# Fitting an antibody around a looped glutamine

On a helix-hairpin-helix domain-containing protein from Dysosmobacter sp., a glutamine sits in a loop just past a leucine-bearing helix. Its amide can both donate and accept hydrogen bonds, and our starting antibody Fv met it with a heavy-chain loop.

Target sequence: MGKRIAAVMEALGIRQVSDLVGRDPEELYRQECLLKGFQEDRCALYVWRTAVYYAEHPEPEAEKLKWWHWKDRPYPPAKEGEQP

Starting Fv: VH: EVKLLESGPGLVQPSQTLSLTCTVSGFSLTNYIVSWVRQPPGKGLEWIAAIWSDGDKLYNSALKSRLSINRDTSKSQVFLKMNSLQTEDTAIYFCTRGGGGSPLYYWGPGTMVTVSS VL: DIQMTQSPPSLSASLGDKVTITCQASQDVLQVLAWYQQKPGKAPRQLIRYASELALGTPSRFSGSGSGRDFSFSISNVASEDIASYYCLQIYSDLTFGAGTKLEIK

That glutamine is Q39. Target residues have no prefix, while H: and L: mark the antibody's heavy and light chains, each numbered sequentially. The heavy chain covered L34 and the G37–Q39 loop, and the light chain lay across helical residues including A7, A11, Q31 and L35.

Every structure and binding change here was predicted by computer, and none was measured. A script made each variant by mutating the best design so far, the parent.

## The heavy-chain loops and their neighbors

H:G98Q and H:G101D replaced CDR-H3 glycines that grazed G37 and L35/K36, respectively. Predicted affinity fell sharply, and the model could not place the antibody reliably. This loop may need glycine's small size or flexibility.

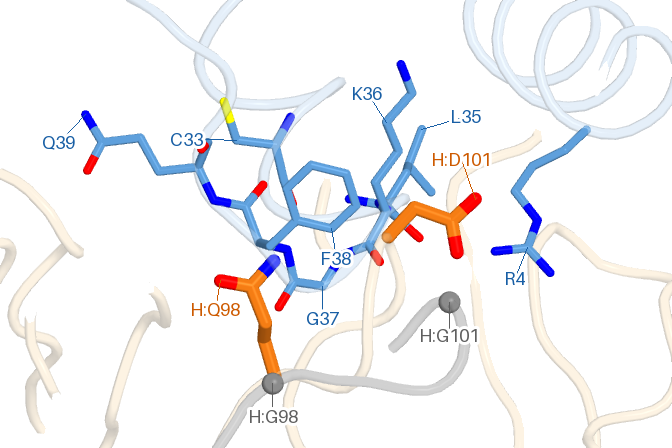
H:G98Q and H:G101D laid onto the parent's pose near L35, K36 and G37, with old side chains gray, new ones orange and target residues blue. Only one of the repeated predictions is pictured each time, with dashes for its possible hydrogen bonds; the discussion ignores those that don't recur across predictions.

H:L58F enlarged a CDR-H2 residue with no consistent target contact. The variant ranked better and became the parent. The phenylalanine made no consistent contact either, and L:L95 slipped from L34, so the contacts leave the gain unexplained.

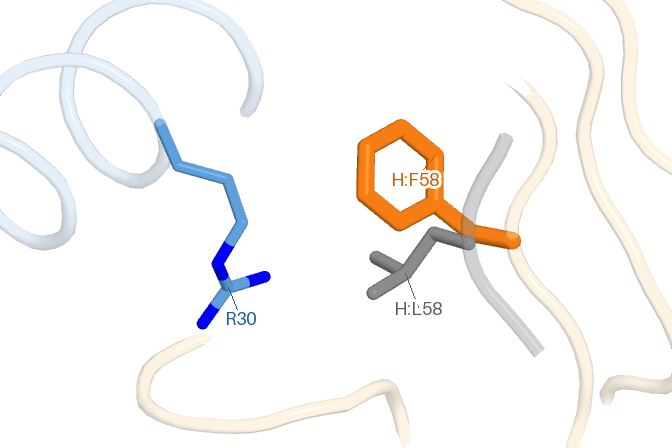
H:L58F beside R30.

H:D54A, H:S102H and L:L95N came together. H:D54 had hydrogen-bonded to Q39, H:S102 had skimmed L34–G37, and L:L95 had brushed L34. The result was expected to be a much weaker binder, with no dependable pose. Lost aspartate bonding or crowding by histidine could be responsible.

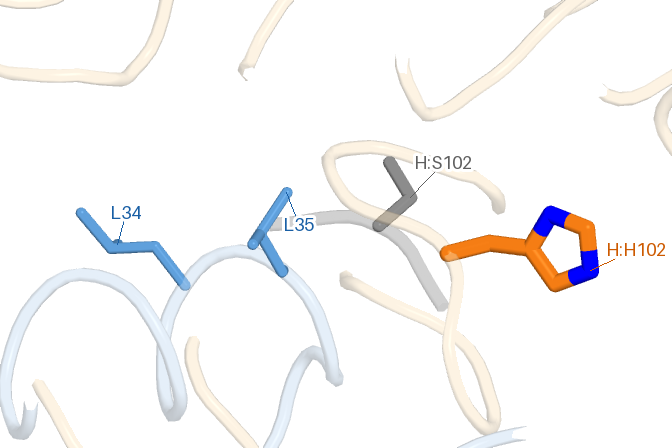
H:S102H near L34 and L35.

H:S53V changed another hydrogen-bond partner of Q39, while L:S93K changed a residue off the target. Predicted affinity fell. Valine kept the bond from its backbone but lacked serine's hydroxyl, a plausible cause, and H:I33 lost contact with F38.

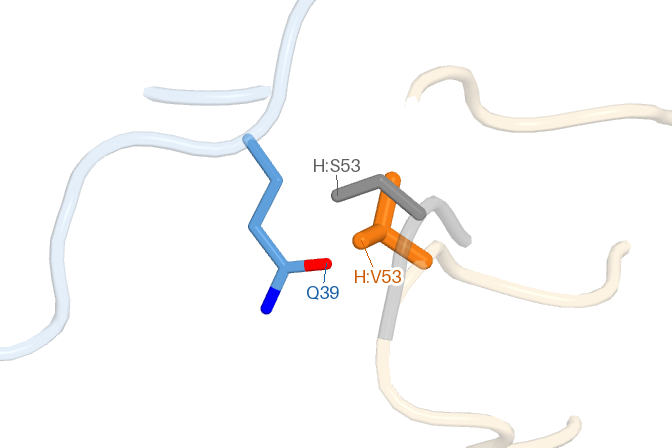
H:S53V beside Q39.

## The rim around L34

H:W52F, L:I91A and L:Y92F altered a tryptophan spanning R30, C33, L34 and Q39, an isoleucine against L34, and a tyrosine on Q31. The variant was far inferior by the score and had no reliable pose. Shrinking both neighbors of L34 probably left that leucine poorly covered.

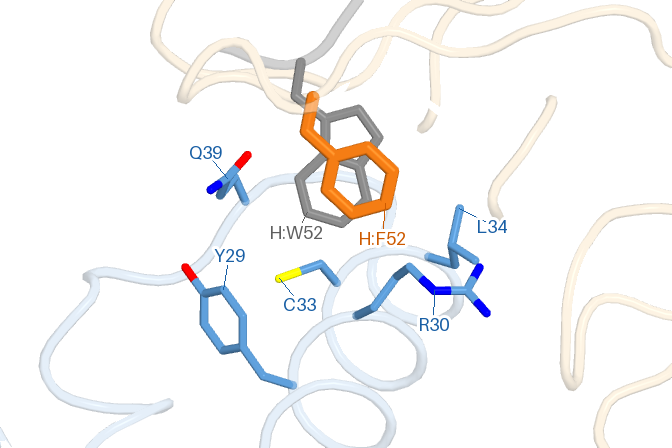
H:W52F among R30, C33, L34 and Q39.

L:Y92F returned, now with L:L30Y at a CDR-L1 leucine that rested on L12. The pair was predicted to stabilize the complex and was carried forward. L:Y30 reached L12, G13 and R23, while L:F92 kept its Q31 contact and backbone hydrogen bond. The tyrosine's wider reach may explain the gain, though neither mutation was tested alone.

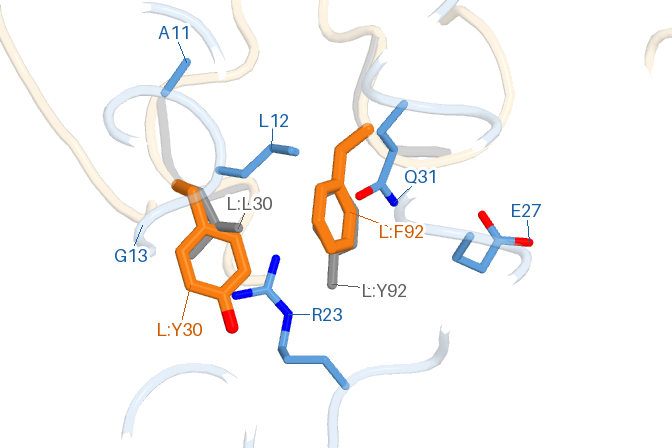
L:L30Y and L:Y92F near L12, G13, R23 and Q31.

H:P103R replaced the CDR-H3 proline lying against L34. It ranked far worse, and no convincing pose emerged. A long, charged side chain likely suits this hydrophobic spot poorly, and proline may also brace the loop.

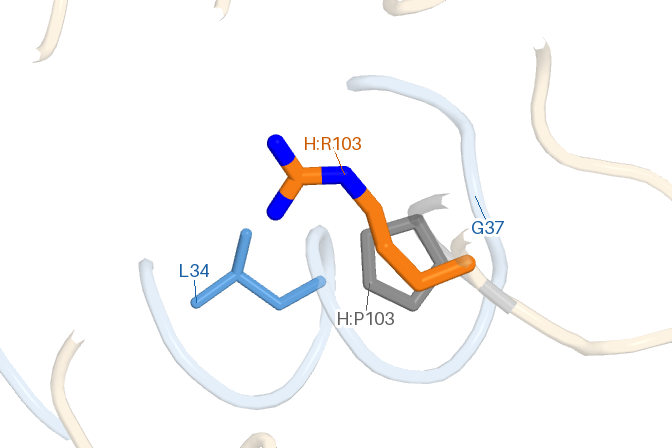
H:P103R near L34 and G37.

## The R4–A11 helix and the Q39 loop

L:R49D reversed the charge of a framework arginine close to the target's R4. Predicted affinity dropped steeply. The aspartate found no lasting partner, and the hydrogen bonds from H:G99 to G37 and L:Y50 to L35 disappeared. Relieving the repulsion apparently mattered less than disturbing the surrounding fit.

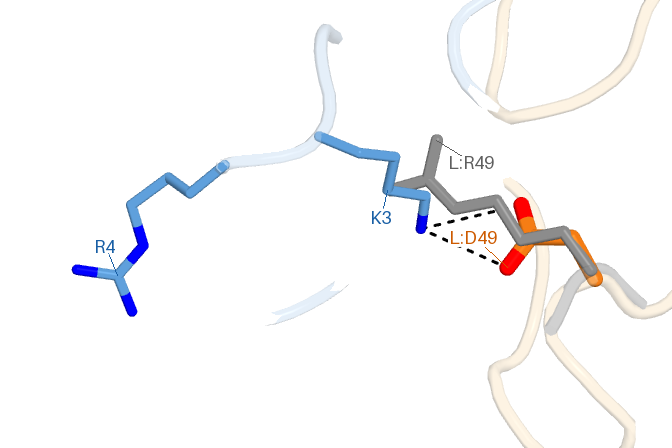
L:R49D near K3 and R4.

H:F58Y, L:R49F and L:Y50G changed the phenylalanine, which by now touched R30, the arginine near R4, and a CDR-L2 tyrosine that covered A7, A11 and L35 and bonded to the L35 backbone. The variant ranked worse. H:Y58 still met R30, but neither light-chain replacement held the target, so losing the L:Y50 ring is a likely cause.

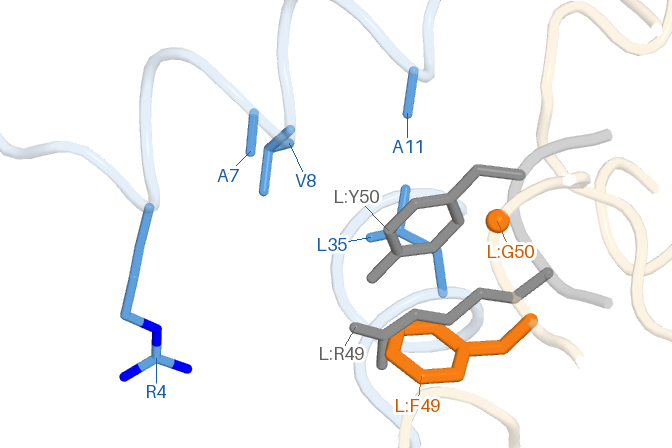
L:Y50G and L:R49F facing R4, A7, A11 and L35.

H:Y32N, H:W52Y and H:D54Y replaced a tyrosine grazing G37 and F38, the tryptophan over R30, C33, L34 and Q39, and the aspartate bonded to Q39. The combination was predicted to destabilize the complex. H:Y54 reached D41 and R42, and H:D56 gained a salt bridge with R42 and a bond to Q39. These gains seemingly could not offset H:Y52 missing C33 and position 54 losing its side-chain bond to Q39.

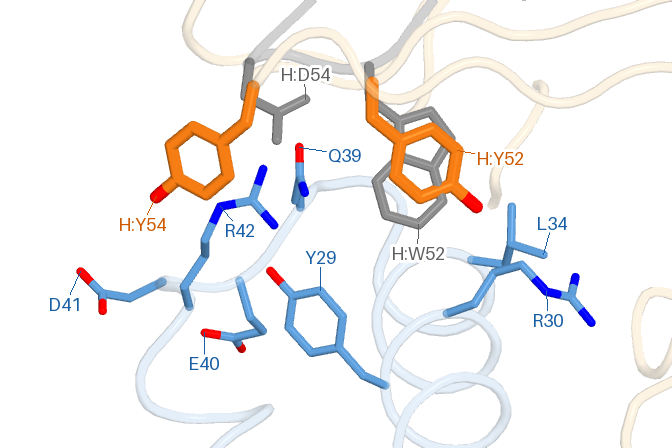
H:W52Y and H:D54Y near R30, L34, Q39, D41 and R42.

L:Y30W and L:Y50F swapped the tyrosines on L12/G13/R23 and A7/A11/L35, respectively. This variant was expected to be a far weaker binder. Both rings kept their neighbors, but phenylalanine could not hydrogen-bond to the L35 backbone, and H:G99 lost its bond to G37. The missing hydroxyl is a suspect, although the tryptophan may share the blame.

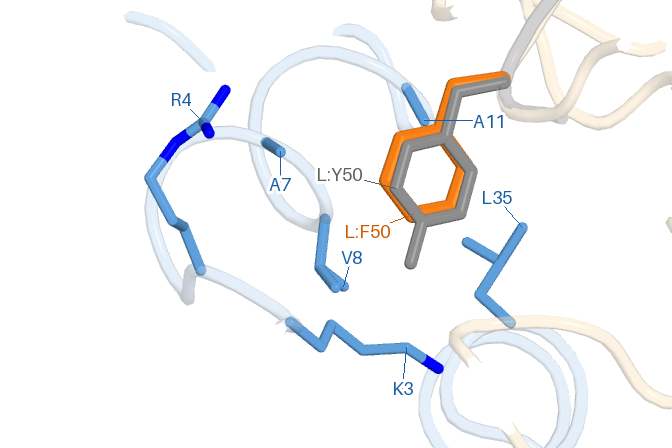
L:Y50F near A7, A11 and L35.

## The stretch from C33 to Q39

H:S53N, H:F58A and H:G99A altered residues that bonded to Q39, touched R30 and paired backbone to backbone with G37, respectively. Predicted affinity plunged. Asparagine bonded to the Q39 backbone instead, H:A58 left R30, and H:A99 only skimmed K36 and G37. L:Y50 also lost its L35 bond. New backbone bonds formed elsewhere, suggesting a shifted, poorer fit.

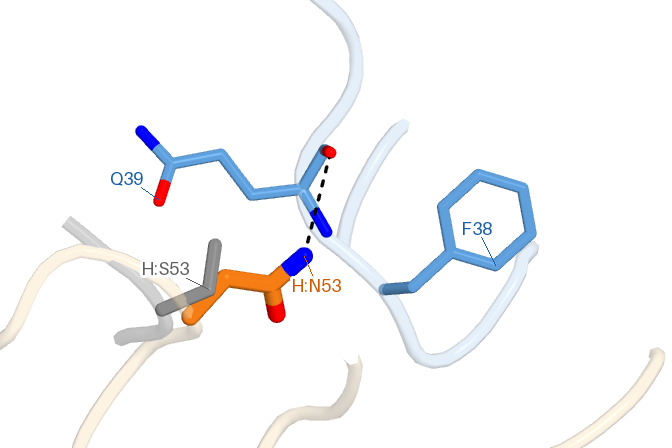
H:S53N beside F38 and Q39.

H:S102F put a large ring in place of the serine skimming L34–G37. It ranked far worse, with no trustworthy pose. Together with the earlier histidine variant, this suggests there is little room here.

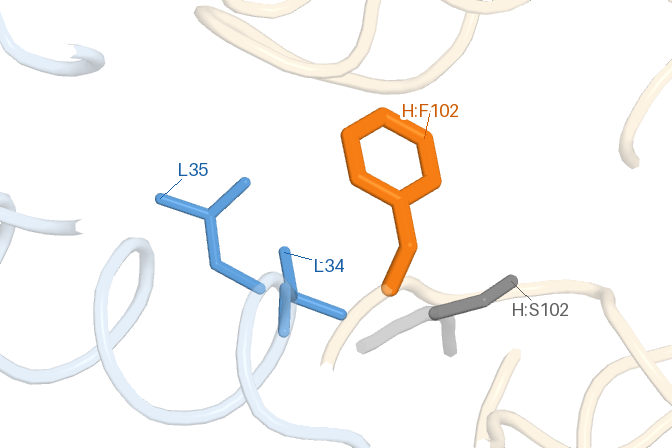
H:S102F near L34 and L35.

H:I33H replaced the CDR-H1 isoleucine resting on F38. The mutation was predicted to destabilize the complex greatly. Histidine still touched F38 and added bonds to the C33 and G37 backbones, but H:S53 and H:D54 lost some of their original bonds to Q39. The new bonds probably came at the expense of better-placed ones.

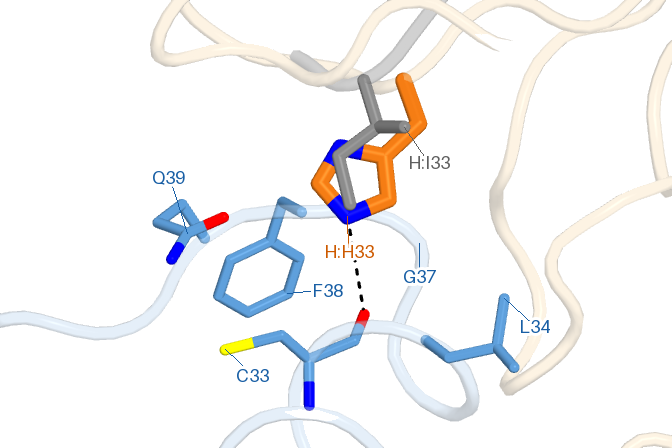
H:I33H among C33, G37, F38 and Q39.

H:S53Y and L:I91Y enlarged the serine bonded to Q39 and the isoleucine against L34 and L35. The variant was much inferior by the score. H:Y53 touched C33, F38 and Q39 without hydrogen bonding, H:W52 lost C33 and Q39, and L:Y91 kept only L35. The rings likely pushed their neighbors out of place.

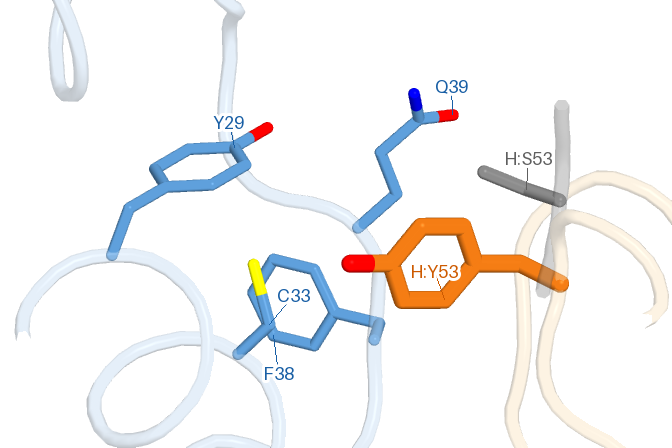
H:S53Y near C33, F38 and Q39.

## The light-chain loops

L:D94Y changed a CDR-L3 aspartate that only brushed R30. Predicted affinity was essentially unchanged, and the parent stayed. Tyrosine made no stable contact, suggesting that this position contributes little.

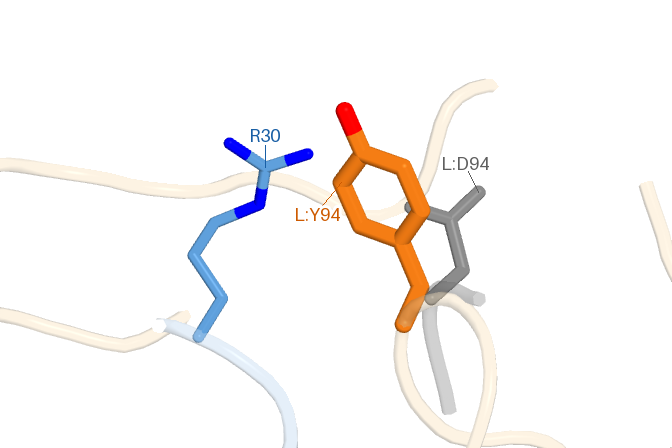
L:D94Y near R30.

L:Q31N shortened a glutamine that lay on A11 and shared a backbone hydrogen bond with it. The variant ranked worse. Asparagine kept both interactions, but H:G99 lost its G37 bond and L:I91 left L35. The effect may be indirect, as the local contacts do not account for it.

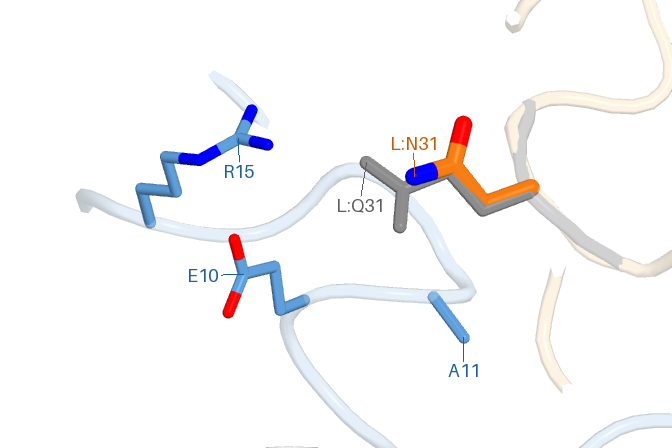
L:Q31N near E10, A11 and R15.

L:V29I, L:Y50W and L:D94G changed a valine off the target, the tyrosine on A7, A11 and L35, and the aspartate brushing R30. The result was expected to be a stronger binder and became the parent. L:W50 gave up A11 but kept A7, L35 and the bond to the L35 backbone, presumably through its ring NH. Neither L:I29 nor L:G94 consistently touched the target, and the gain cannot be assigned to any one mutation.

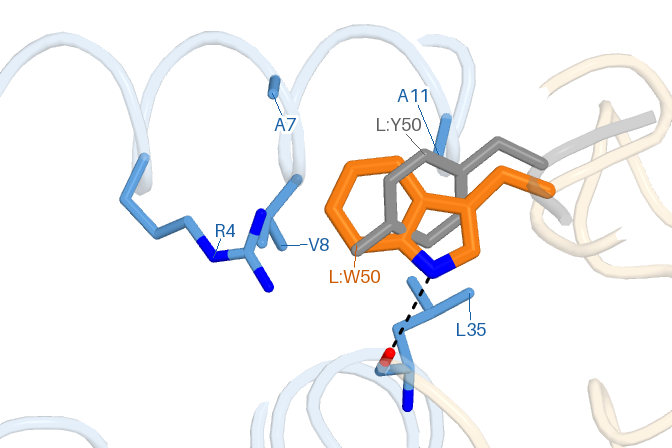
L:Y50W near A7, A11 and L35.

## What this surface asks of a binder

That variant was the best overall and ranked far better than the start. It carried H:L58F, L:V29I, L:L30Y, L:Y50W, L:Y92F and L:D94G.

Final Fv: VH: EVKLLESGPGLVQPSQTLSLTCTVSGFSLTNYIVSWVRQPPGKGLEWIAAIWSDGDKFYNSALKSRLSINRDTSKSQVFLKMNSLQTEDTAIYFCTRGGGGSPLYYWGPGTMVTVSS VL: DIQMTQSPPSLSASLGDKVTITCQASQDIYQVLAWYQQKPGKAPRQLIRWASELALGTPSRFSGSGSGRDFSFSISNVASEDIASYYCLQIFSGLTFGAGTKLEIK

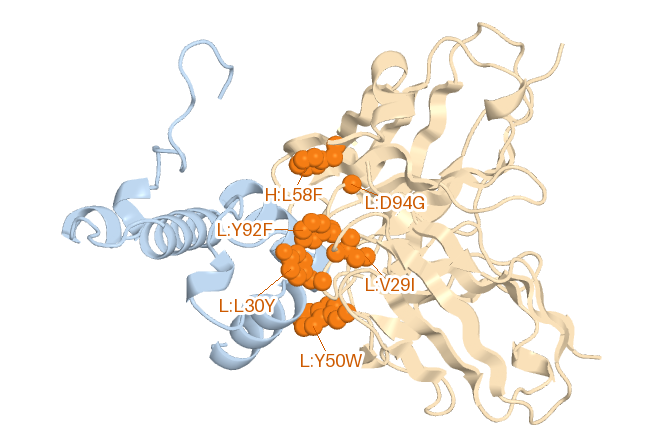
The final complex, with the target pale blue, the antibody pale orange and side chains that differ from the start as orange spheres.

The predictions favor small polar partners for Q39, namely H:S53 and H:D54, with H:I33 against F38 and glycine at H:99 pairing with G37. Around L34 and L35, they favor hydrophobic cover from H:W52, H:P103, L:V32 and L:I91.

On the light chain, position 50 appears to need an aromatic side chain that can donate a hydrogen bond to the L35 backbone. The best design also placed tyrosine at L:30 over L12, G13 and R23, glutamine at L:31 on A11, and phenylalanine at L:92 on Q31, although some of these preferences rest on combined mutations.

The predictions argue against bulk or charge in the compact CDR-H3, histidine at H:33, and aspartate at L:49 despite the nearby R4. Extra contacts tended not to pay when they displaced the hydrogen bonds to L35, G37 or Q39.